Client: The target is a tail assembly chaperone, or possibly one domain of it. The site is mostly helical, with methionines and leucines lying among lysines, glutamates and glutamines. How does a nanobody cover the oily parts while accommodating their polar neighbors?

The target sequence: MFDVTTLSKRYFGLRLTVEADDGKRDIDLEIEPPKLKTMKRLMALSKSGEDENQIDMLTDAMQKLLSKNKSGYKVPRELIEELNFDELQAILEAFLSWIAEVQNQKN

The starting nanobody: QVQLVESGGGLVQAGDSLRLSCAASGRTSGVLFMGWFRQAPGKERERVASILKGGVGTDYADSVKGRFTISRDNAKRTLYLQMNTLKPEDTAVYYCAAKGFLGPAYWGQGTQVTVSS

Predicted complex (target, then binder):
């Protein structure tokens, strides 16, 4: 019997740096490989055009994506909102590139 | 910042195949989506296919599902549209587009595809 839970998992490592009263703090996340519904959510961003809700859609997608991690940490929305746009975009670019590397290594 | 140049269009007969190419140059950091759009005379531009950065997710208009395939060669910085089983209703100018999450898309100049019956 094949058991999908025995498959070895690879994680995307991400460090978020946040400001706190006592200085900067790092939050380290091990992001799970995306499920089909996560990929559908990301593809939906391509269809929105110049909607006034694009920022909210990006924030929601990022929060859900990053909250699927090995430790089960639920990323607060305000943590995402403290990232600038360049950082959000860089995280998405790195994540997508990582997924592509995993797929290519299968052959 | 990014420049897109399409090629591969032409005149073909119904049932033929054709592969479009889109060469990207300039700054491509920040591009999250690429895609193909088309515009027939007297009609609005419509989305044909989209692909996420890295080639990891694709989406297609219903009218081309199963016939068209979008793909990307990261080493060549080139986007492809493989068009199989072409129909006269696929006749249009095909445009390559690239965008980040916010802001306007960057467009190529287009390449004409004409499918005769």
């Amino acid at each position: 019997m094949f058991d999908v839970t025995t498959l070895s998992k690879r994680y995307f490592g991400l460090r978020l740096t946040v400001e706190a009263d006592d200085g900067k703090r790092d939050i380290d996340l091990e992001i799970e490989p995306p499920k089909l519904k996560t990929m559908k959510r990301l593809m939906a961003l391509s269809k929105s055009g110049e909607d006034e809700n694009q920022i909210d859609m990006l924030t929601d997608a990022m929060q859900k994506l990053l909250s699927k991690n090995k430790s089960g940490y639920k990323v607060p929305r305000e943590l995402i909102e403290e990232l600038n746009f360049d950082e959000l975009q860089a995280i998405l670019e790195a994540f997508l590139s990582w997924i592509a590397e995993v797929q290519n290594q299968k052959n | 910042q990014v420049q897109l140049v399409e090629s591969g269009g032409g005149l073909v007969q119904a049932g033929d195949s054709l592969r479009l190419s889109c060469a990207a140059s300039g700054r491509t950091s920040g591009v999250l989506f690429m895609g193909w759009f088309r515009q027939a005379p007297g009609k609005e531009r419509e989305r044909v296919a989209s692909i996420l950065k890295g080639g990891v997710g694709t989406d297609y208009a219903d009218s081309v599902k199963g016939r068209f395939t979008i793909s990307r060669d990261n080493a060549k910085r080139t986007l492809y549209l493989q068009m199989n089983t072409l129909k006269p209703e696929d006749t249009a100018v095909y445009y390559c587009a690239a965008k980040g999450f916010l802001g306007p898309a960057y467009w190529g100049q287009g390449t004409q595809v004409t499918v005769s019956s």

Consultant: That depends on the shape and chemistry of each side chain. The structures and outcomes here are all computed, with each effect resting on a model's assessment of the interface and none on measurement. Numbering is sequential along each chain, not an antibody scheme.

At the start, the binder's CDR1 lies against target L45, S46, Q89, L92 and E93. CDR2 covers target M39, L42, M43 and L96, and its D59 forms a salt bridge with target K47. CDR3 reaches target L45, Q54, I55, L58 and F85.

Client: Every substitution is on the binder, and each trial builds on the running best. Is L102V, in CDR3, a predicted upgrade over the starting design?

Consultant: No, it's a sideways move. Leucine rests against target Q54, I55 and F85, while the shorter valine reaches only Q54. Those two lost hydrophobic contacts apparently count for little here. The starting design stays.

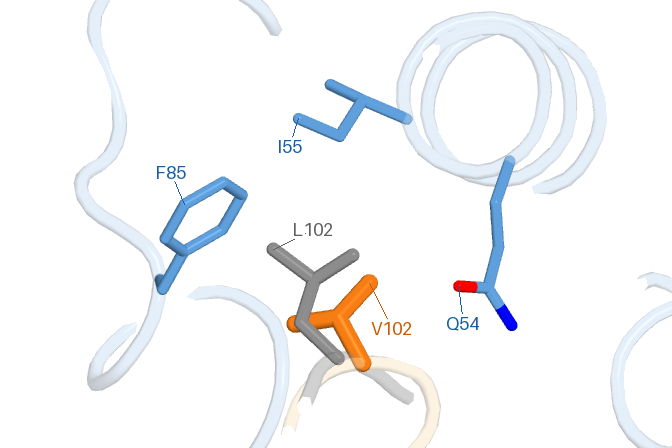
L102V beside target Q54, I55 and F85, with the old side chain gray, the new one orange and target residues blue. The close-ups each come from a single predicted structure, whose polar contacts are dashed; the text counts only contacts that most of the models share.

Client: Do S50G and K53R in CDR2, together with L102M, do anything to predicted binding?

Consultant: Yes, they strengthen it. Position 50 loses its light touch on target S46 and still grazes M43. Arginine at 53 keeps lysine's positive charge and its contact with target E93, but leaves L96. Methionine at 102 meets the same three residues as leucine. Binder D59 also settles against target M43, and binder F101 gains a backbone hydrogen bond to target Q54. This trial can't divide the credit, and all three substitutions are carried forward.

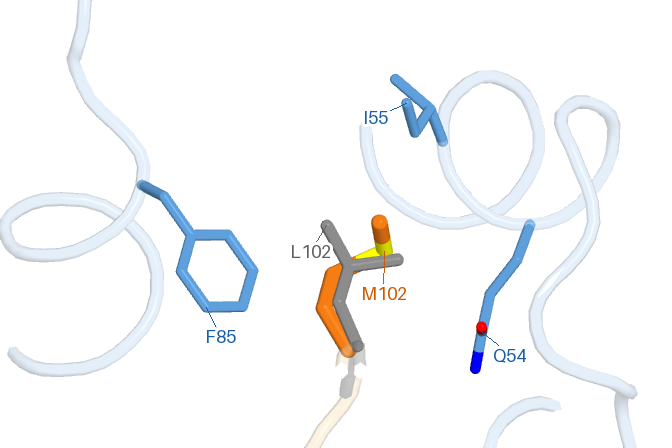
L102M with target Q54, I55 and F85.

Client: Can the G57F variant out-bind the running best in the model?

Consultant: Yes, it is predicted to. Glycine at this CDR2 position hardly meets target M43, whereas phenylalanine lies against L36, M39, K40 and M43. The ring probably helps by covering exposed nonpolar surface, which methionines and the stem of a lysine both offer. Binder V56 also reaches target Q103, and the backbone hydrogen bond to target Q54 passes from binder F101 to G103. G57F is kept.

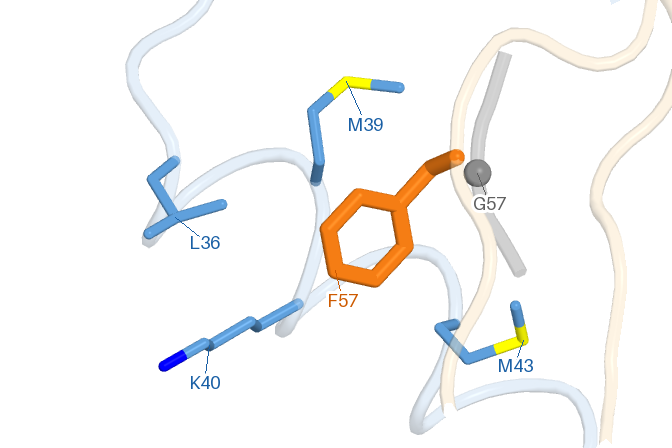
G57F with target L36, M39, K40 and M43.

Client: Would K99N, in CDR3, hurt the binder's grip?

Consultant: Yes, predicted binding weakens sharply. Lysine brushes target L45, S46, S48 and Q54, and asparagine brushes only S46. CDR2 contacts shift too: binder V56 leaves target M39 and binder F57 leaves target K40, although binder R53 gains a salt bridge with target E93. Lysine's length or charge may matter more than its light contacts suggest. It stays.

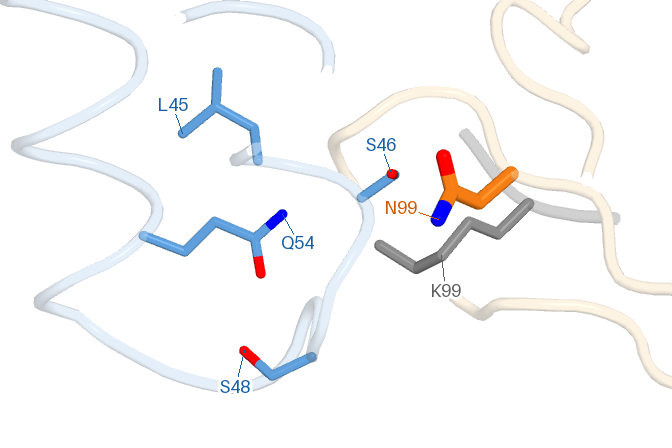
K99N with target L45, S46, S48 and Q54.

Client: Does V31I, in CDR1, weaken or strengthen the grip?

Consultant: Neither, the predicted grip is essentially unchanged. Valine has no steady contact, and isoleucine only skims target E93. Binder L32 loses E93, while binder F101 trades target L45 for L58, L88 and Q89. The extra carbon seems to find little to cover, so valine remains.

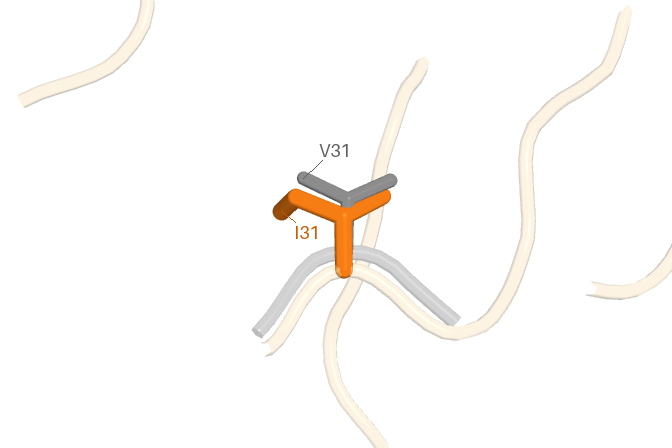
V31I, with no target residue near enough to be drawn.

Client: Is G50K an upgrade over the running best?

Consultant: No, it's a large predicted downgrade. Where glycine grazes target M43, lysine presses on it and hydrogen bonds to target S46. Meanwhile the binder's framework R47 loses its own hydrogen bond to S46, and binder L32 loses target E93. Binder F33 and F101 gain hydrophobic contacts, but a long, charged chain may be too much for this space. Glycine stays.

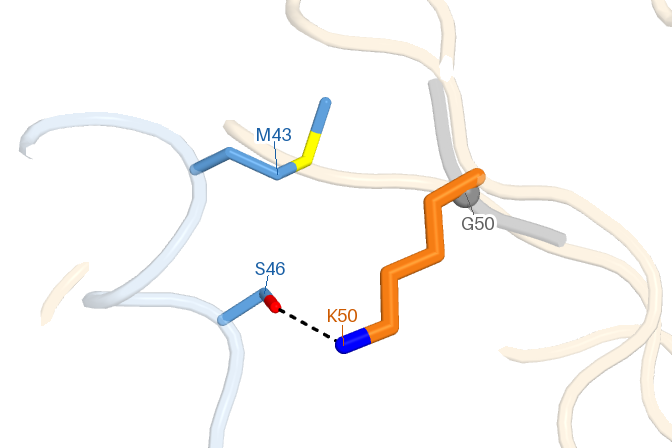
G50K with target M43 and S46.

Client: Does F101L, in CDR3, do anything to binding?

Consultant: Yes, it strengthens predicted binding. Phenylalanine in the running best contacts target L42, L45 and L92. Leucine keeps L92, turns to L58, L88 and Q89, and makes a backbone hydrogen bond to Q89. Binder F33 takes up target L45. The smaller, branched side chain plausibly nests better among the target's leucines, enough to outweigh the loss of binder M102's contact with target I55 and of hydrogen bonds to target S46 and Q54. F101L joins the running best.

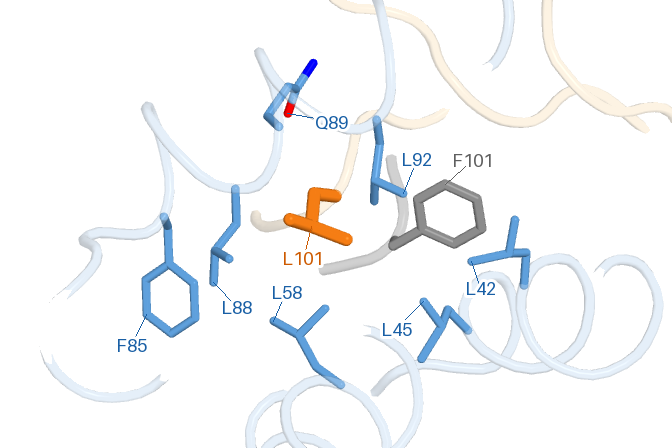
F101L with target L42, L45, L58, F85, L88, Q89 and L92.

Client: Can the D59S variant out-bind the running best?

Consultant: No, it is predicted to fall short. Aspartate lies against target M43, and serine scarcely reaches it. The cost could come from that reduced contact or from removing a negative charge near target K47, its salt bridge partner in the starting design. D59 is retained.

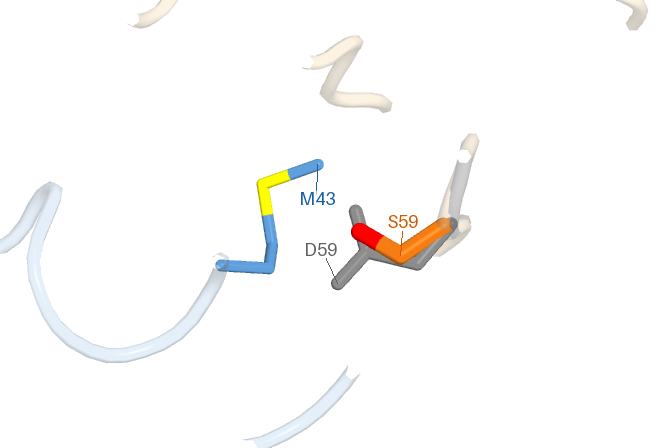
D59S with target M43.

Client: Would S29A in CDR1, L52P in CDR2 and G100D in CDR3 together hurt the grip?

Consultant: Yes, they are expected to weaken it greatly. Position 29 still grazes target E93, position 52 still meets M43 and L96, and position 100 still grazes Q89. Only binder V56's contact with target M39 goes, so the contacts explain little. Introducing proline or replacing glycine could strain a loop, but no single substitution can be blamed. None is kept.

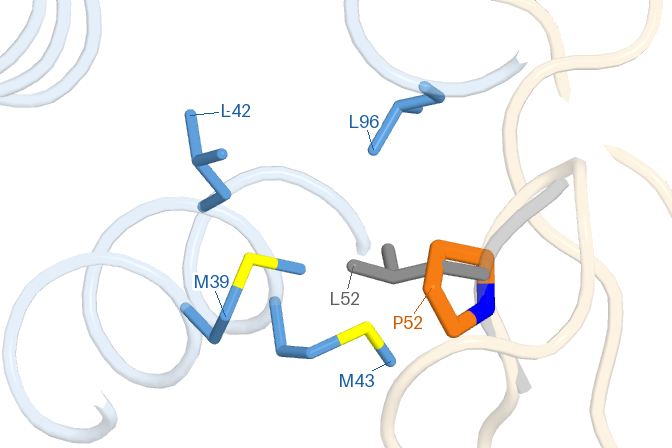
L52P with target M39, L42, M43 and L96.

Client: Does G30F, in CDR1, weaken or strengthen the grip?

Consultant: Neither, in the prediction. Both residues hydrogen bond to target Q89 through the backbone, which needs no particular side chain, and the ring finds no additional partner. Glycine remains.

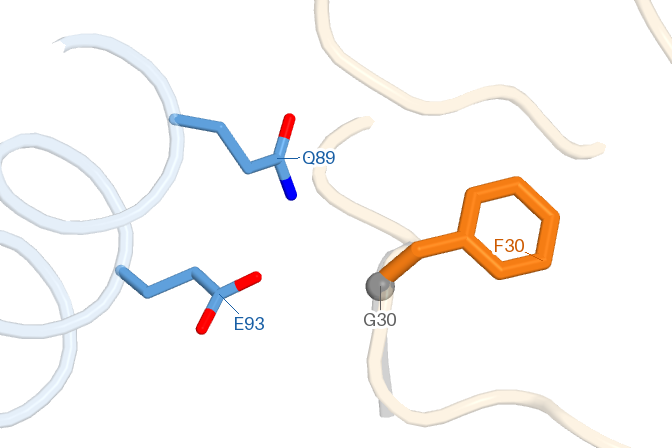
G30F with target Q89 and E93.

Client: Is T58L, in CDR2, an upgrade?

Consultant: No, it's a predicted downgrade. Threonine lightly touches target M43, and leucine has no steady contact. So small a change hardly explains the result, though threonine's branched, polar side chain may suit the local backbone better. It stays.

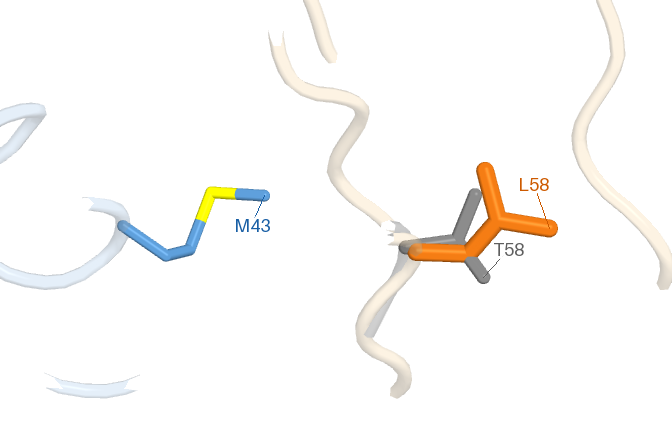
T58L with target M43.

Client: Does G50S, which restores the starting residue, do anything to binding?

Consultant: Yes, it weakens predicted binding. Serine sits more firmly against target M43 than glycine does, but binder D59 loses its contact there. With lysine also faring poorly, the likely lesson is that position 50 has little room for a side chain. This also suggests that S50G contributes to the earlier three-substitution gain. Glycine is kept.

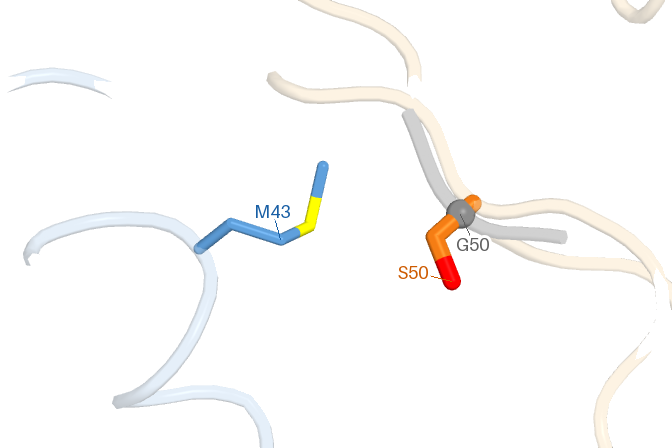
G50S with target M43.

Client: Can the F33L variant, in CDR1, out-bind the running best?

Consultant: No, it falls far short in the prediction. Phenylalanine spans target M43, L45 and S46, while leucine misses L45. Binder V56 also loses target Q103, though binder M102 regains target I55. A broad, flat ring seems to cover this stretch of helix better, and F33 stays.

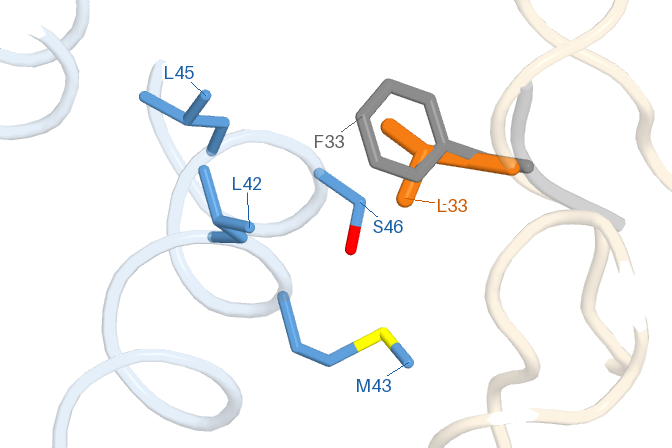
F33L with target L42, M43, L45 and S46.

Client: Would L32N in CDR1, with I51P and G54S in CDR2, hurt the grip?

Consultant: Yes, the predicted loss is large, and the model can't place this variant on the target with confidence, so its contacts are unknown. In the running best, binder L32 lies against target Q89, L92 and E93, while binder I51 and G54 skim target M43 and A100 respectively. Losing the leucine's nonpolar surface or distorting CDR2 could each contribute. All three are left out.

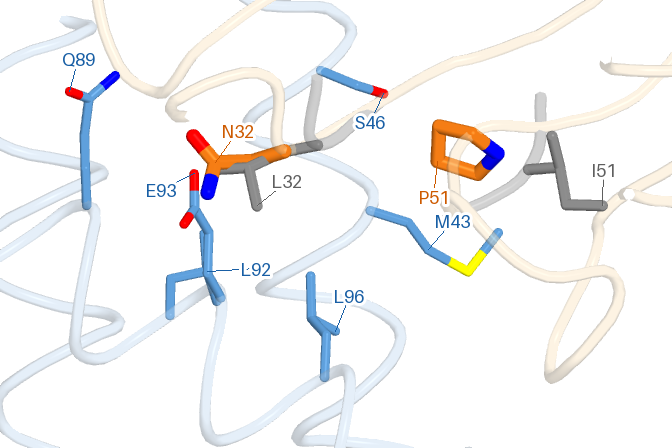
L32N and I51P with target M43, S46, Q89, L92, E93 and L96.

Client: Does F33M weaken or strengthen the grip?

Consultant: It weakens the predicted grip substantially. Methionine keeps target S46 but loses both M43 and L45, and a new contact between binder M102 and target L58 doesn't compensate. As with leucine, being hydrophobic appears insufficient without the ring's shape. Phenylalanine remains.

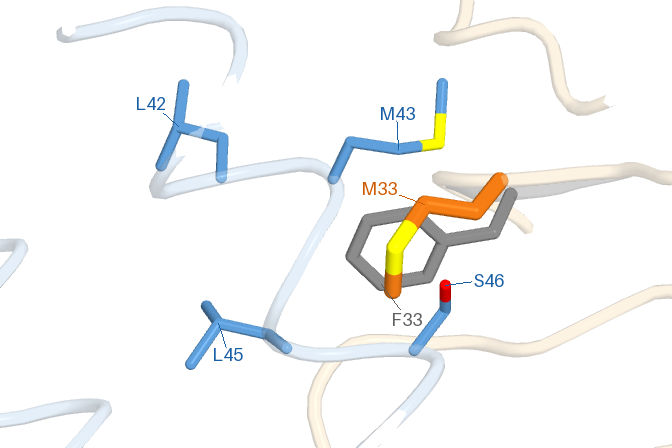
F33M with target L42, M43, L45 and S46.

Client: Is the combination of L32H, L52F and M102I an upgrade?

Consultant: No, it's a steep predicted downgrade. Histidine at 32 gains a hydrogen bond to target E93 but loses L92. Phenylalanine at 52 keeps target M43 and exchanges L96 for M39 and L42. Isoleucine at 102 keeps target F85 and adds Q54. Binder R53 forms a salt bridge with target E93 and binder K99 gains hydrogen bonds, while binder G30 loses its bond to target Q89. The new polar contacts may not repay the uncovering of target leucines, but the substitutions can't be judged separately. The running best stands.

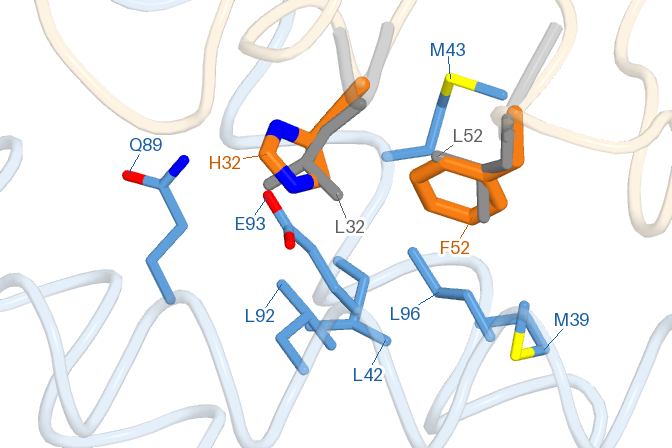
L32H and L52F with target M39, L42, M43, Q89, L92, E93 and L96.

Client: Does D59F do anything to binding?

Consultant: Yes, it greatly weakens predicted binding. The ring contacts target M43 just as aspartate does. Binder R47 regains its hydrogen bond to target S46, but binder L101 loses its backbone bond to target Q89. Since serine and phenylalanine both do worse, aspartate's charge or compact shape probably matters beyond simply touching M43. D59 stays.

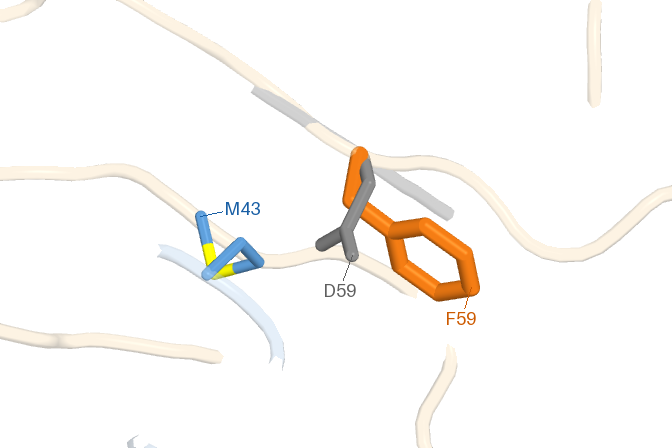
D59F with target M43.

Client: Can the F33W variant out-bind the running best?

Consultant: No, it is predicted to fall short, though less severely than leucine or methionine. Tryptophan keeps target M43 and S46 and adds a hydrogen bond to S46, while binder P104 reaches target E50. Like the other two replacements, however, it loses target L45. An aromatic ring seems preferable here, with phenylalanine the closest fit, so F33 is retained.

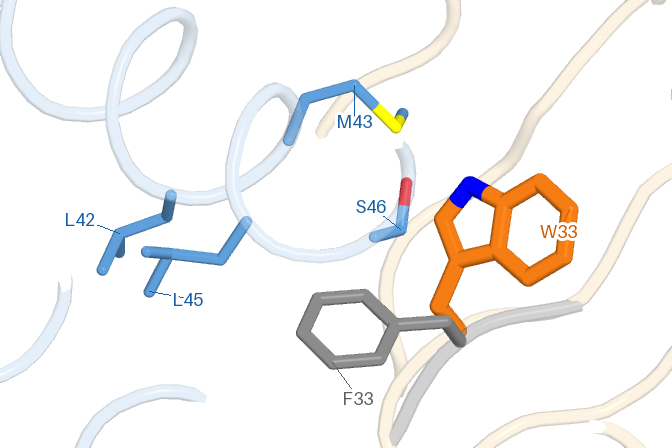
F33W with target L42, M43, L45 and S46.

Client: Which design is best overall?

Consultant: The one carrying S50G, K53R, G57F, F101L and L102M. Its predicted binding is far better than the starting design's, and its interface is modelled with confidence.

Its sequence: QVQLVESGGGLVQAGDSLRLSCAASGRTSGVLFMGWFRQAPGKERERVAGILRGGVFTDYADSVKGRFTISRDNAKRTLYLQMNTLKPEDTAVYYCAAKGLMGPAYWGQGTQVTVSS

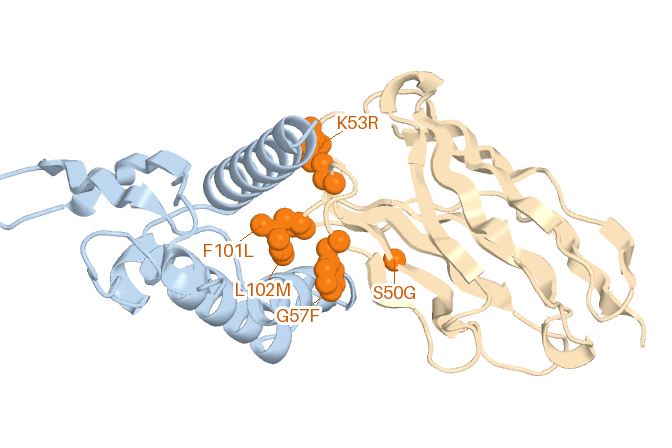
The whole final complex, with the target pale blue, the binder pale orange and side chains that differ from the start as orange spheres.

Client: What does this target want from a binder?

Consultant: The predictions favor well-fitted nonpolar side chains on its helices: phenylalanine at binder 33 across target M43, L45 and S46, phenylalanine at 57 over target M39, K40 and M43, and leucine at 101 among target L58, L88 and L92. Binder L32, L52, V56 and M102 extend that cover, R53 meets target E93, and the backbones of binder G30 and L101 hydrogen bond to target Q89.

They also favor glycine at binder 50, threonine at 58, aspartate at 59 and lysine at 99, despite modest contacts. Positions 30, 31 and 102 tolerate the single substitutions tried. The predictions argue against crowding position 50, losing the ring at 33, or trading nonpolar cover for extra hydrogen bonds. Prolines in CDR2 are suspect too, although they appear only alongside other substitutions.